# Recognition of NrdH-redoxin by an antibody Fv

The site considered here on bacterial NrdH-redoxin mixes exposed peptide backbone with aliphatic and charged side chains. A binder that covers such a surface has to bury its nonpolar parts while compensating its polar groups for the water they lose.

The target sequence: MADTRLVIYSTPTCPYCKRAKEYLFRKGIPYAEHNVAADRDAAREMVKKSGQLSVPVITIDDKVIVGFNQTQLDRLLSTPRRALEPGAPSSGPGNNNRGLI

The starting heavy and light variable domains: VH: QVQLVQSGAEVKKPGASVKLSCKASGYTFTDHHIHWVRQAPGQSLEWLGWILPSDGNTQYSQKFQDRVTITRDTSARTSYMELSSLRSGDTAVYFCARKTDNIYSLPLQYWGKGTLVTVSS VL: DIQMTQSPDSLAVSLGERATINCKSSQSLYNFLALKYLLAWYQQKPGQPPKVLIYWASTRLSGVPDRFSASGSGTDFTLTISSLQAADVAVYYCHQSAQFPPTFGQGTKVEIK

Folding the sequences together gives this model.
């Protein structure tokens, strides 16, 4: 299992979920996927984390993102800097930097 | 019974910031998102963002993301909303709200009474 | 973002008569997890916060009088007050939570004729 700091909550028929997964694939970013239409515990977890029923919901470490927001994903995925600068030490998620919102 | 008690009215000048509070009681504060919604005079409701108090995760409206900050103090069972760089168009009543307990219904059932913020020169 | 458009902007209805409010969304509000349209109706009286009446397009919240009913599917939704009472004078909003961010209609003011 690759470094899966990213989880996507999705359904098979969700167009934004498909676009999010295509974006992650093109960027080479590993992710875990929960099909919330088939997995009731994952659906409950998604609602607990996000407070709402729409998909996709994407988590990166402890950060929760509702919907497919490519700009926000680009910012959050660059925070540890490993994918952009090989060998560079990463910044911890969850600091008080407003740019991570 | 769920209650959301909001801070009092504020009068601010353009360019200032305002920080509003919403104190929750009657439920486990950390288990439910707190939503912030505003309403300008004579206008519709406009969603600003939410916070989950257990982990401090926030989500903001794209329109406000550069000016709004939502925080919480779990020991005080209180959420705060700060809006910076105020302008006259920010004059509104600011509400905090919580969704129903039903996992799949999710209407905003519990509301504070709202806080009027007036921005005038 | 999903746009929510209500019609009319205001209406005046005689006591005891039917009031009908329409709401149209720019995209379908169906949610496959809930198997429902995630459309709610709120009532707001002056100086008060909104009060939810209907969720899932047609389900009355407990305690809401039977004269309030709602229907609709896809992108077209209707709130009906079968016999208007003085207590029903308010602004009514439709609201979607089917796609982030959640959005409200512009409101419909209901008055007594």
């Amino acid at each position: 299992m690759a470094d899966t700091r990213l989880v996507i909550y999705s359904t098979p028929t969700c167009p934004y979920c498909k676009r999010a997964k295509e974006y992650l694939f093109r960027k080479g970013i590993p992710y875990a996927e929960h099909n919330v239409a088939a997995d009731r515990d994952a659906a409950r977890e998604m609602v607990k984390k996000s407070g709402q029923l729409s998909v996709p919901v994407i988590t990166i470490d402890d950060k929760v993102i509702v919907g497919f927001n490519q700009t926000q994903l680009d910012r959050l995925l660059s925070t540890p800097r490993r994918a952009l600068e090989p060998g560079a030490p990463s910044s911890g998620p969850g600091n008080n930097n407003r740019g991570l919102i | 019974q769920v209650q959301l008690v909001q801070s009092g009215a504020e009068v601010k000048k353009p360019g200032a910031s305002v920080k509003l509070s919403c104190k929750a009681s009657g439920y486990t504060f950390t288990d439910h998102h707190i939503h912030w919604v505003r309403q300008a005079p004579g206008q519709s409701l406009e969603w600003l963002g939410w916070i989950l108090p257990s982990d401090g995760n926030t989500q903001y409206s794209q329109k406000f993301q550069d000016r709004v900050t939502i925080t919480r103090d779990t020991s005080a069972r209180t959420s705060y909303m700060e809006l910076s760089s105020l302008r006259s168009g920010d004059t509104a009543v600011y509400f905090c709200a919580r969704k129903t307990d039903n996992i799949y219904s999710l209407p905003l059932q519990y509301w504070g009474k709202g806080t009027l913020v007036t921005v005038s020169s | 973002d999903i746009q929510m458009t209500q019609s009319p902007d205001s209406l005046a209805v005689s006591l005891g008569e039917r009031a009908t409010i329409n709401c149209k969304s720019s995209q379908s509000l169906y949610n496959f997890l809930a198997l429902k349209y995630l459309l709610a109706w709120y009532q707001q009286k002056p100086g008060q916060p909104p009060k939810v009446l209907i969720y899932w397009a047609s389900t009355r919240l407990s305690g809401v009088p039977d004269r309030f009913s709602a229907s609709g599917s896809g992108t077209d939704f209707t709130l009906t007050i079968s016999s208007l009472q003085a207590a029903d004078v308010a602004v009514y909003y439709c609201h979607q939570s089917a796609q982030f961010p959640p959005t409200f209609g512009q409101g419909t003011k209901v008055e007594i004729k």

All structures and binding changes described here are computed predictions, not experimental observations. Each design is built on and compared with the best so far, called the reference. Binder residues are labelled heavy or light and numbered sequentially along each chain.

## The heavy-chain loops around the target's Gly51

The first design has glutamine in place of both heavy His33 and heavy Asn57. The histidine hydrogen-bonds to the backbone of target Lys49 and rests on Ser50 and Gly51, while the asparagine bonds to the backbone of target Asp62 and Val64. The prediction reads as a probable large loss in affinity. No reliable pose emerges, and neither mutation can be blamed individually.

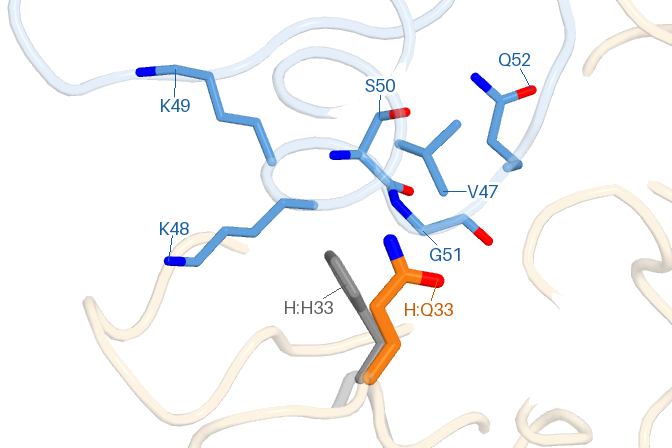
Glutamine in place of heavy His33, overlaid on the earlier pose near target Lys49 to Gly51, with the old side chain gray, the new orange and target residues blue. The close-ups each come from a single predicted structure, whose polar contacts are dashed; some don't hold up in repeat predictions, and the text doesn't count them.

Histidine in place of heavy Leu106 alters a CDR-H3 residue that lies against target Leu53. Computed against the reference, the outcome is strongly negative for binding. The binder cannot be placed with confidence, possibly because a rigid ring fits this space poorly.

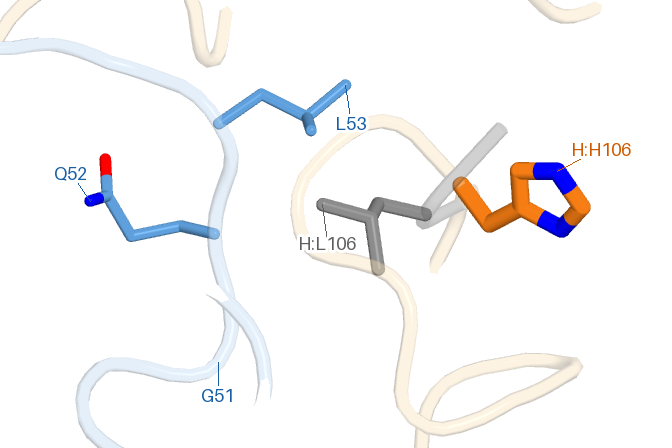
Histidine in place of heavy Leu106, overlaid on the earlier pose beside target Gly51, Gln52 and Leu53.

Glutamine in place of heavy Leu106 changes the same contact with target Leu53. It appears to improve predicted binding, and this design becomes the reference. Glutamine still meets that leucine, the pose shifts, and heavy Gln59 gains a hydrogen bond to the backbone of target Val64. A flexible chain with a polar tip may suit this boundary between leucine and backbone.

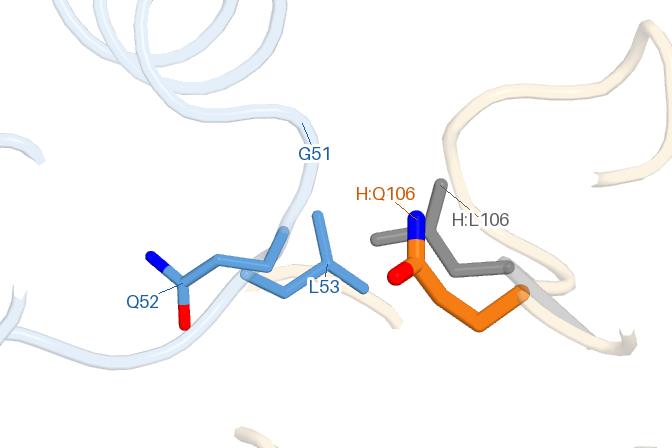
Glutamine in place of heavy Leu106, with target Gly51, Gln52 and Leu53.

Asparagine in place of heavy Trp50 removes a CDR-H2 ring that leans on target Gln52. Modelled binding is tentatively improved, and the mutation is carried forward. The asparagine only grazes target Ser50 and the pose moves again, so the benefit may come from letting the binder settle without the bulky indole.

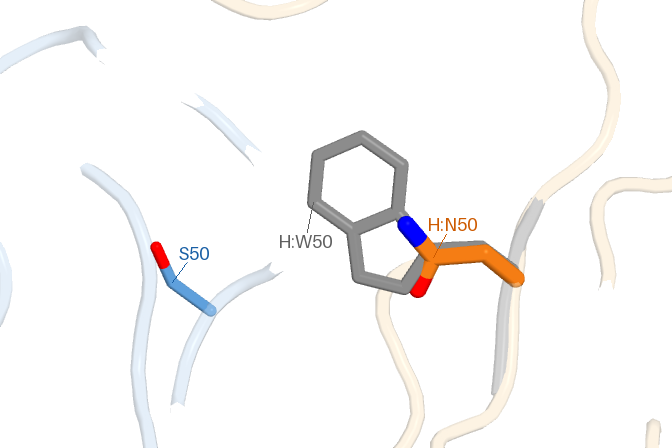
Asparagine in place of heavy Trp50 near target Ser50, with the old binder overlaid on the new pose.

## CDR-H2 and CDR-H3 along the helix and strand

Phenylalanine in place of heavy Ile103 enlarges a side chain that touches Val47 on the target's helix. Given this mutation, predicted binding drops. The ring touches the same valine, so the contacts offer no clear explanation.

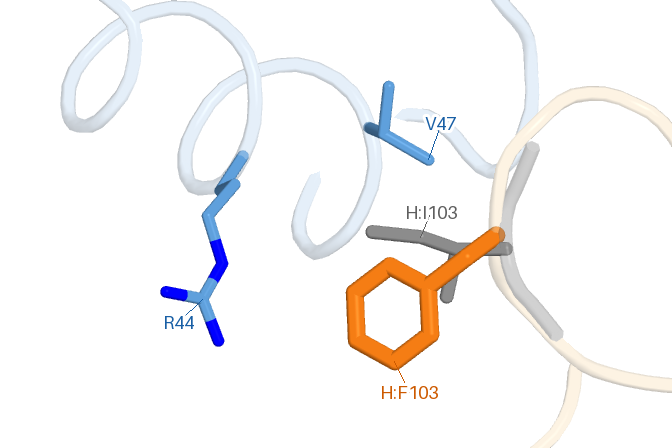
Phenylalanine in place of heavy Ile103, with target Arg44 and Val47.

Leucine in place of heavy Asn57 replaces the amide bonded to the backbone of target Asp62 and Val64. The likely result is a large loss in computed affinity. No dependable pose is found. Leucine is similar in size but has no side-chain donor or acceptor, which suggests that this stretch of backbone needs a polar partner.

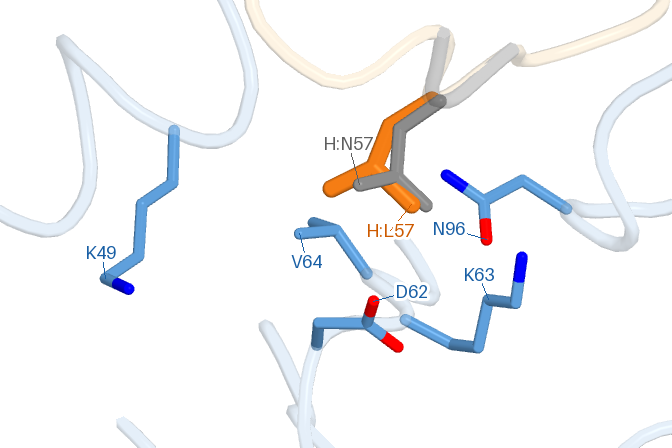
Leucine in place of heavy Asn57, overlaid on the earlier pose near target Asp62, Lys63 and Val64.

The next design combines asparagine in place of heavy Leu52, which only brushes target Lys48 and Lys49, with glutamine in place of heavy Asn57, the partner of target Asp62 and Val64. Relative to the reference, the computed outcome is positive for binding, and both mutations are kept. Heavy Asn52 hydrogen-bonds to the backbone of target Lys48, while heavy Gln57 preserves its predecessor's bonds. Heavy His33 gains a bond to the backbone of target Gly51, and light Leu33 gains contact with target Thr11 and Leu53.

Fuller pairing with the backbone plausibly explains the gain, although neither mutation is isolated. The tolerance of heavy Gln57 here also casts suspicion on the loss of heavy His33 in the first design.

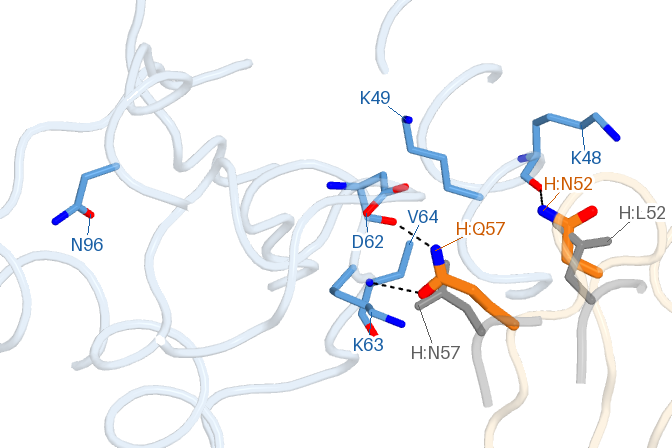
Asparagine in place of heavy Leu52 and glutamine in place of heavy Asn57, with target Lys48, Lys49 and Asp62 to Val64.

Threonine in place of heavy Ser54, which skims target Lys48, is paired with valine in place of heavy Ile103, which now lies across target Ala43, Arg44 and Val47. The pair appears to have no real effect on predicted binding, and the reference stands. In a shifted pose, threonine hydrogen-bonds to target Lys48 while valine retains only target Val47. A gain and a loss may cancel, or neither may matter much.

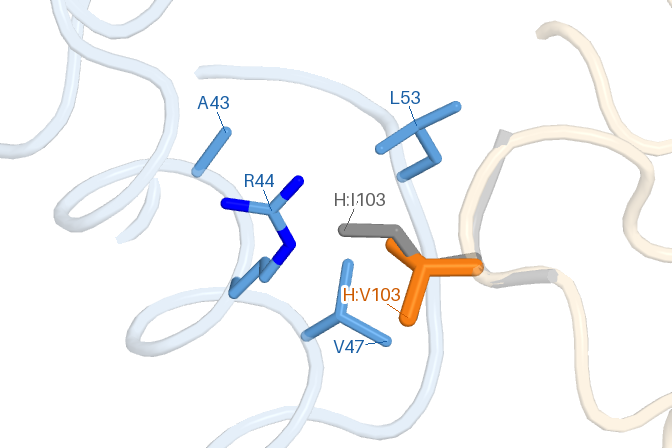
Valine in place of heavy Ile103, with target Ala43, Arg44 and Val47.

Glycine in place of heavy Ser54 deletes the side chain that skims target Lys48. Modelled binding is tentatively unchanged, and the serine stays. Glycine makes no lasting contact with the target, suggesting that this position contributes little.

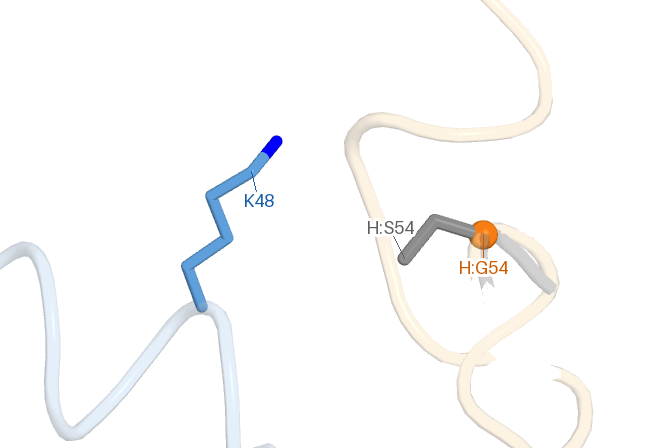
Glycine in place of heavy Ser54, with target Lys48.

## Both chains around the target's Leu53 loop

Leucine in place of heavy Tyr104 changes a residue whose ring lies on target Leu53. With this mutation, expected binding falls. The new side chain still reaches target Leu53, as light Leu38 now does, but light Leu33 loses target Thr11. A branched chain may cover the target's leucine less well than a flat ring.

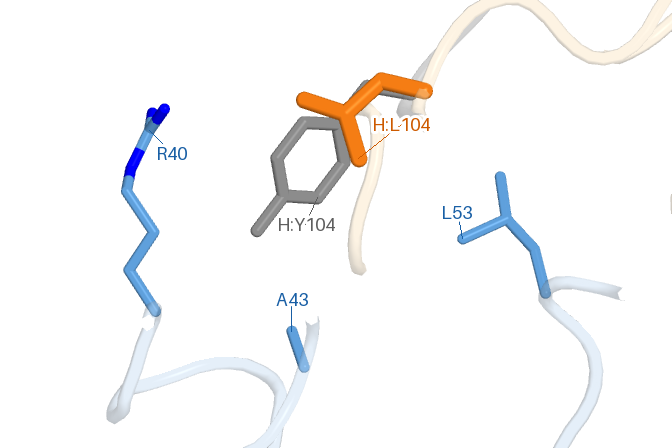
Leucine in place of heavy Tyr104, with target Arg40, Ala43 and Leu53.

Tyrosine in place of light Ala34 enlarges a CDR-L1 residue in marginal contact with target Leu53. The prediction points to a probable large loss in affinity. It yields no trustworthy pose, perhaps because a phenol ring crowds a space suited to a methyl group.

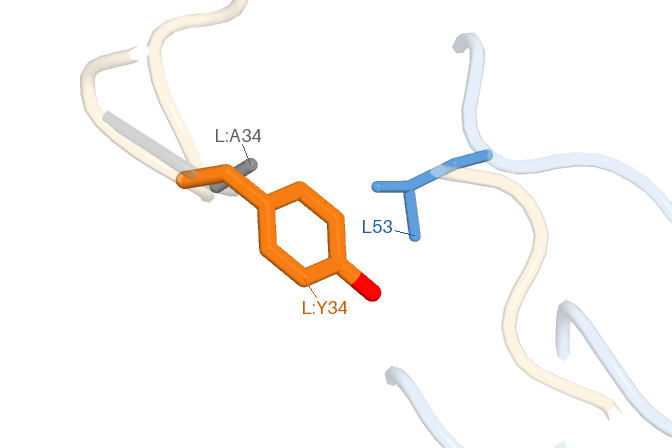
Tyrosine in place of light Ala34, overlaid on the earlier pose beside target Leu53.

Another design has tyrosine in place of heavy His33 and threonine in place of light Phe32. The histidine sits on target Ser50 and Gly51 and bonds to the latter's backbone, while the phenylalanine scarcely reaches target Thr13 and Ala37. The computed comparison with the reference is strongly negative for binding.

Even so, the tyrosine bonds to the backbone of target Lys49, Ser50 and Gly51, and heavy Tyr104 gains a bond to target Arg40. The threonine grazes target Thr11 and Thr13. As the pose shifts, light Leu33 loses target Thr11 and light Phe100 loses target Gln52. The larger ring may displace the binder at a cost that new bonds cannot repay, but either mutation could be responsible.

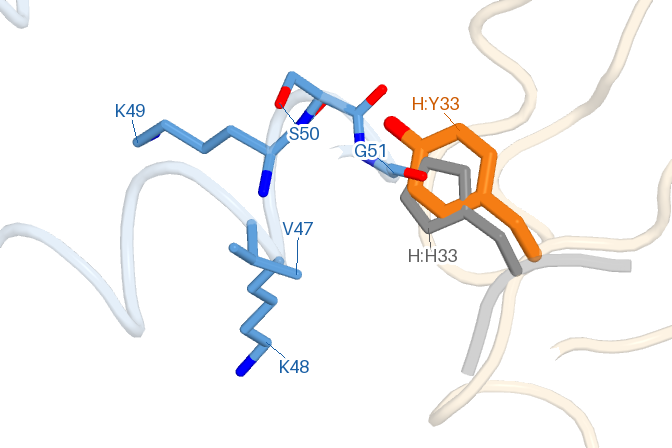
Tyrosine in place of heavy His33, with target Val47 to Gly51.

Serine in place of light Asn31 shortens a residue that touches target Leu53 and bonds to its backbone. It appears to leave predicted binding as it was, and is not adopted. Serine loses that bond and most of the contact, but the backbone of light Phe100 gains a hydrogen bond to target Ser54, which may compensate.

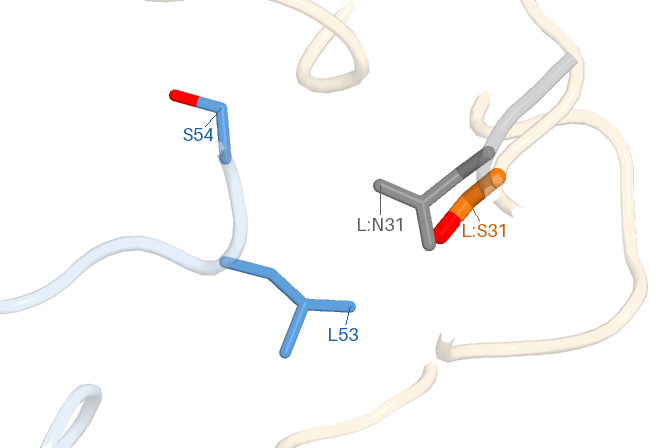
Serine in place of light Asn31, with target Leu53 and Ser54.

## Heavy-chain contacts with the target's Val64 and Leu53

Threonine in place of heavy Gln59 alters a residue that bonds to the backbone of target Val64 and rests against Val66. Modelled binding is tentatively reduced. Threonine keeps the nonpolar contact but loses the bond, and heavy Gln57 lets go of target Lys63 and Val64. The shorter side chain probably loosens the hold on this strand, despite new bonds from heavy Asn50 to target Ser50 and from light Phe100 to target Ser54.

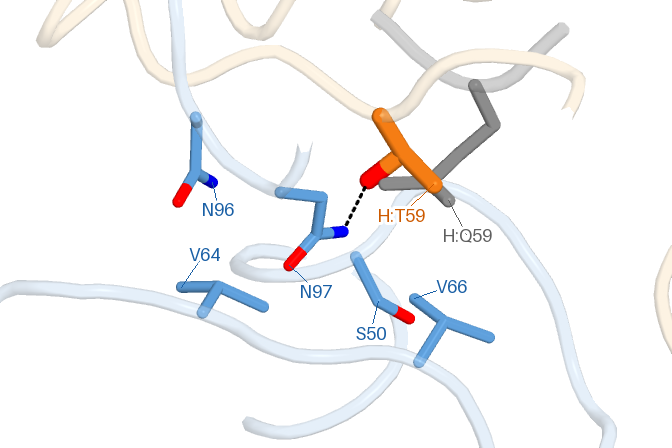
Threonine in place of heavy Gln59, with target Ser50, Val64 and Val66.

Arginine in place of heavy Tyr104 exchanges the ring on target Leu53 for a flexible cation. Given this mutation, predicted binding drops sharply. Arginine hardly reaches that leucine, and light Asn31 no longer lies against it, although light Leu38 does. Poorer nonpolar cover is a likely cause, perhaps compounded by repulsion from target Arg40.

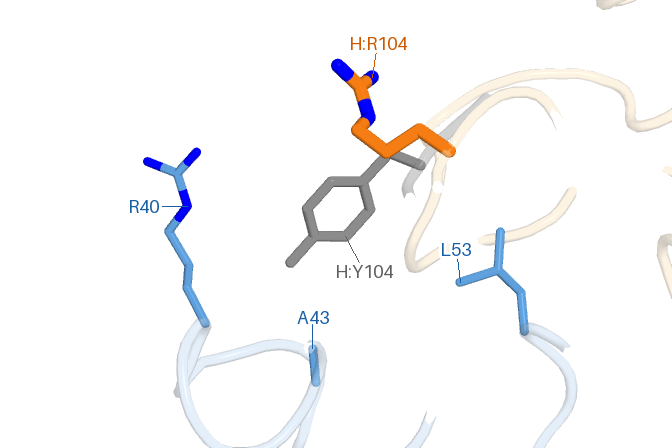
Arginine in place of heavy Tyr104, with target Arg40, Ala43 and Leu53.

Phenylalanine in place of heavy Tyr104 removes the hydroxyl from the ring on target Leu53. Computed against the reference, the outcome is flat for binding, and tyrosine is retained. Phenylalanine contacts target Ala43 and Leu53, suggesting that the ring matters more than the hydroxyl. Light Leu33 loses target Thr11 here just as with leucine and arginine, so that change is unlikely to explain their predicted losses.

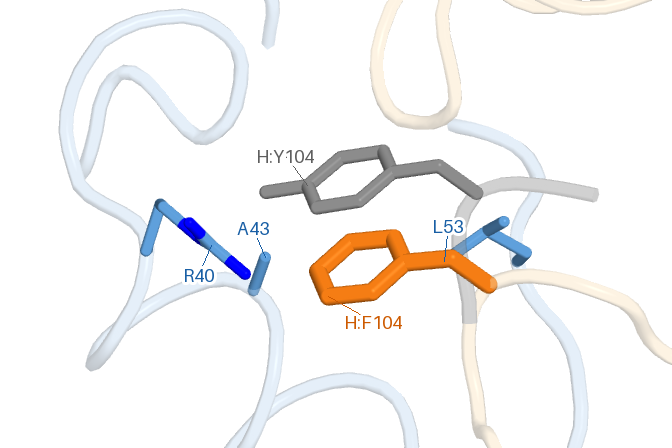
Phenylalanine in place of heavy Tyr104, with target Arg40, Ala43 and Leu53.

## The interface as a whole

The best design carries, all in the heavy chain, asparagine in place of Trp50 and Leu52, and glutamine in place of Asn57 and Leu106. It is predicted to bind far better than the start, with a confidently modelled interface.

Its sequence: VH: QVQLVQSGAEVKKPGASVKLSCKASGYTFTDHHIHWVRQAPGQSLEWLGNINPSDGQTQYSQKFQDRVTITRDTSARTSYMELSSLRSGDTAVYFCARKTDNIYSQPLQYWGKGTLVTVSS VL: DIQMTQSPDSLAVSLGERATINCKSSQSLYNFLALKYLLAWYQQKPGQPPKVLIYWASTRLSGVPDRFSASGSGTDFTLTISSLQAADVAVYYCHQSAQFPPTFGQGTKVEIK

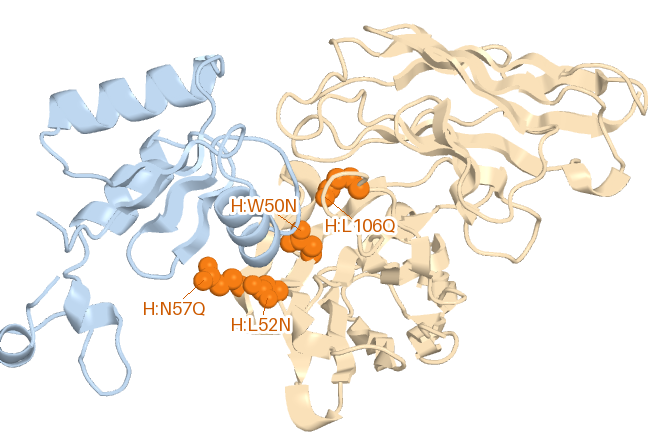
The whole final complex, with the target pale blue, the binder pale orange and side chains that differ from the start as orange spheres.

The predictions favor a binder that meets the target's exposed backbone with polar side chains of sufficient reach. Amides at heavy 57 and 59 hold target Asp62 and Val64, heavy Asn52 meets target Lys48, and heavy His33 and Lys99 meet target Gly51. Around target Leu53 they favor an aromatic ring at heavy 104, a flexible glutamine at heavy 106 and a small residue at light 34. Asparagine is preferred to tryptophan at heavy 50 and an aliphatic residue suits heavy 103, while heavy 54 and light 31 tolerate smaller side chains.

The predictions disfavor leucine at heavy 57, a shortened heavy 59, leucine or arginine at heavy 104, and rings at heavy 103, heavy 106 or light 34. Heavy His33 seems best left alone, although it is only ever changed alongside another residue. Extra hydrogen bonds do not by themselves raise predicted affinity, and appear most useful when the surrounding contacts survive.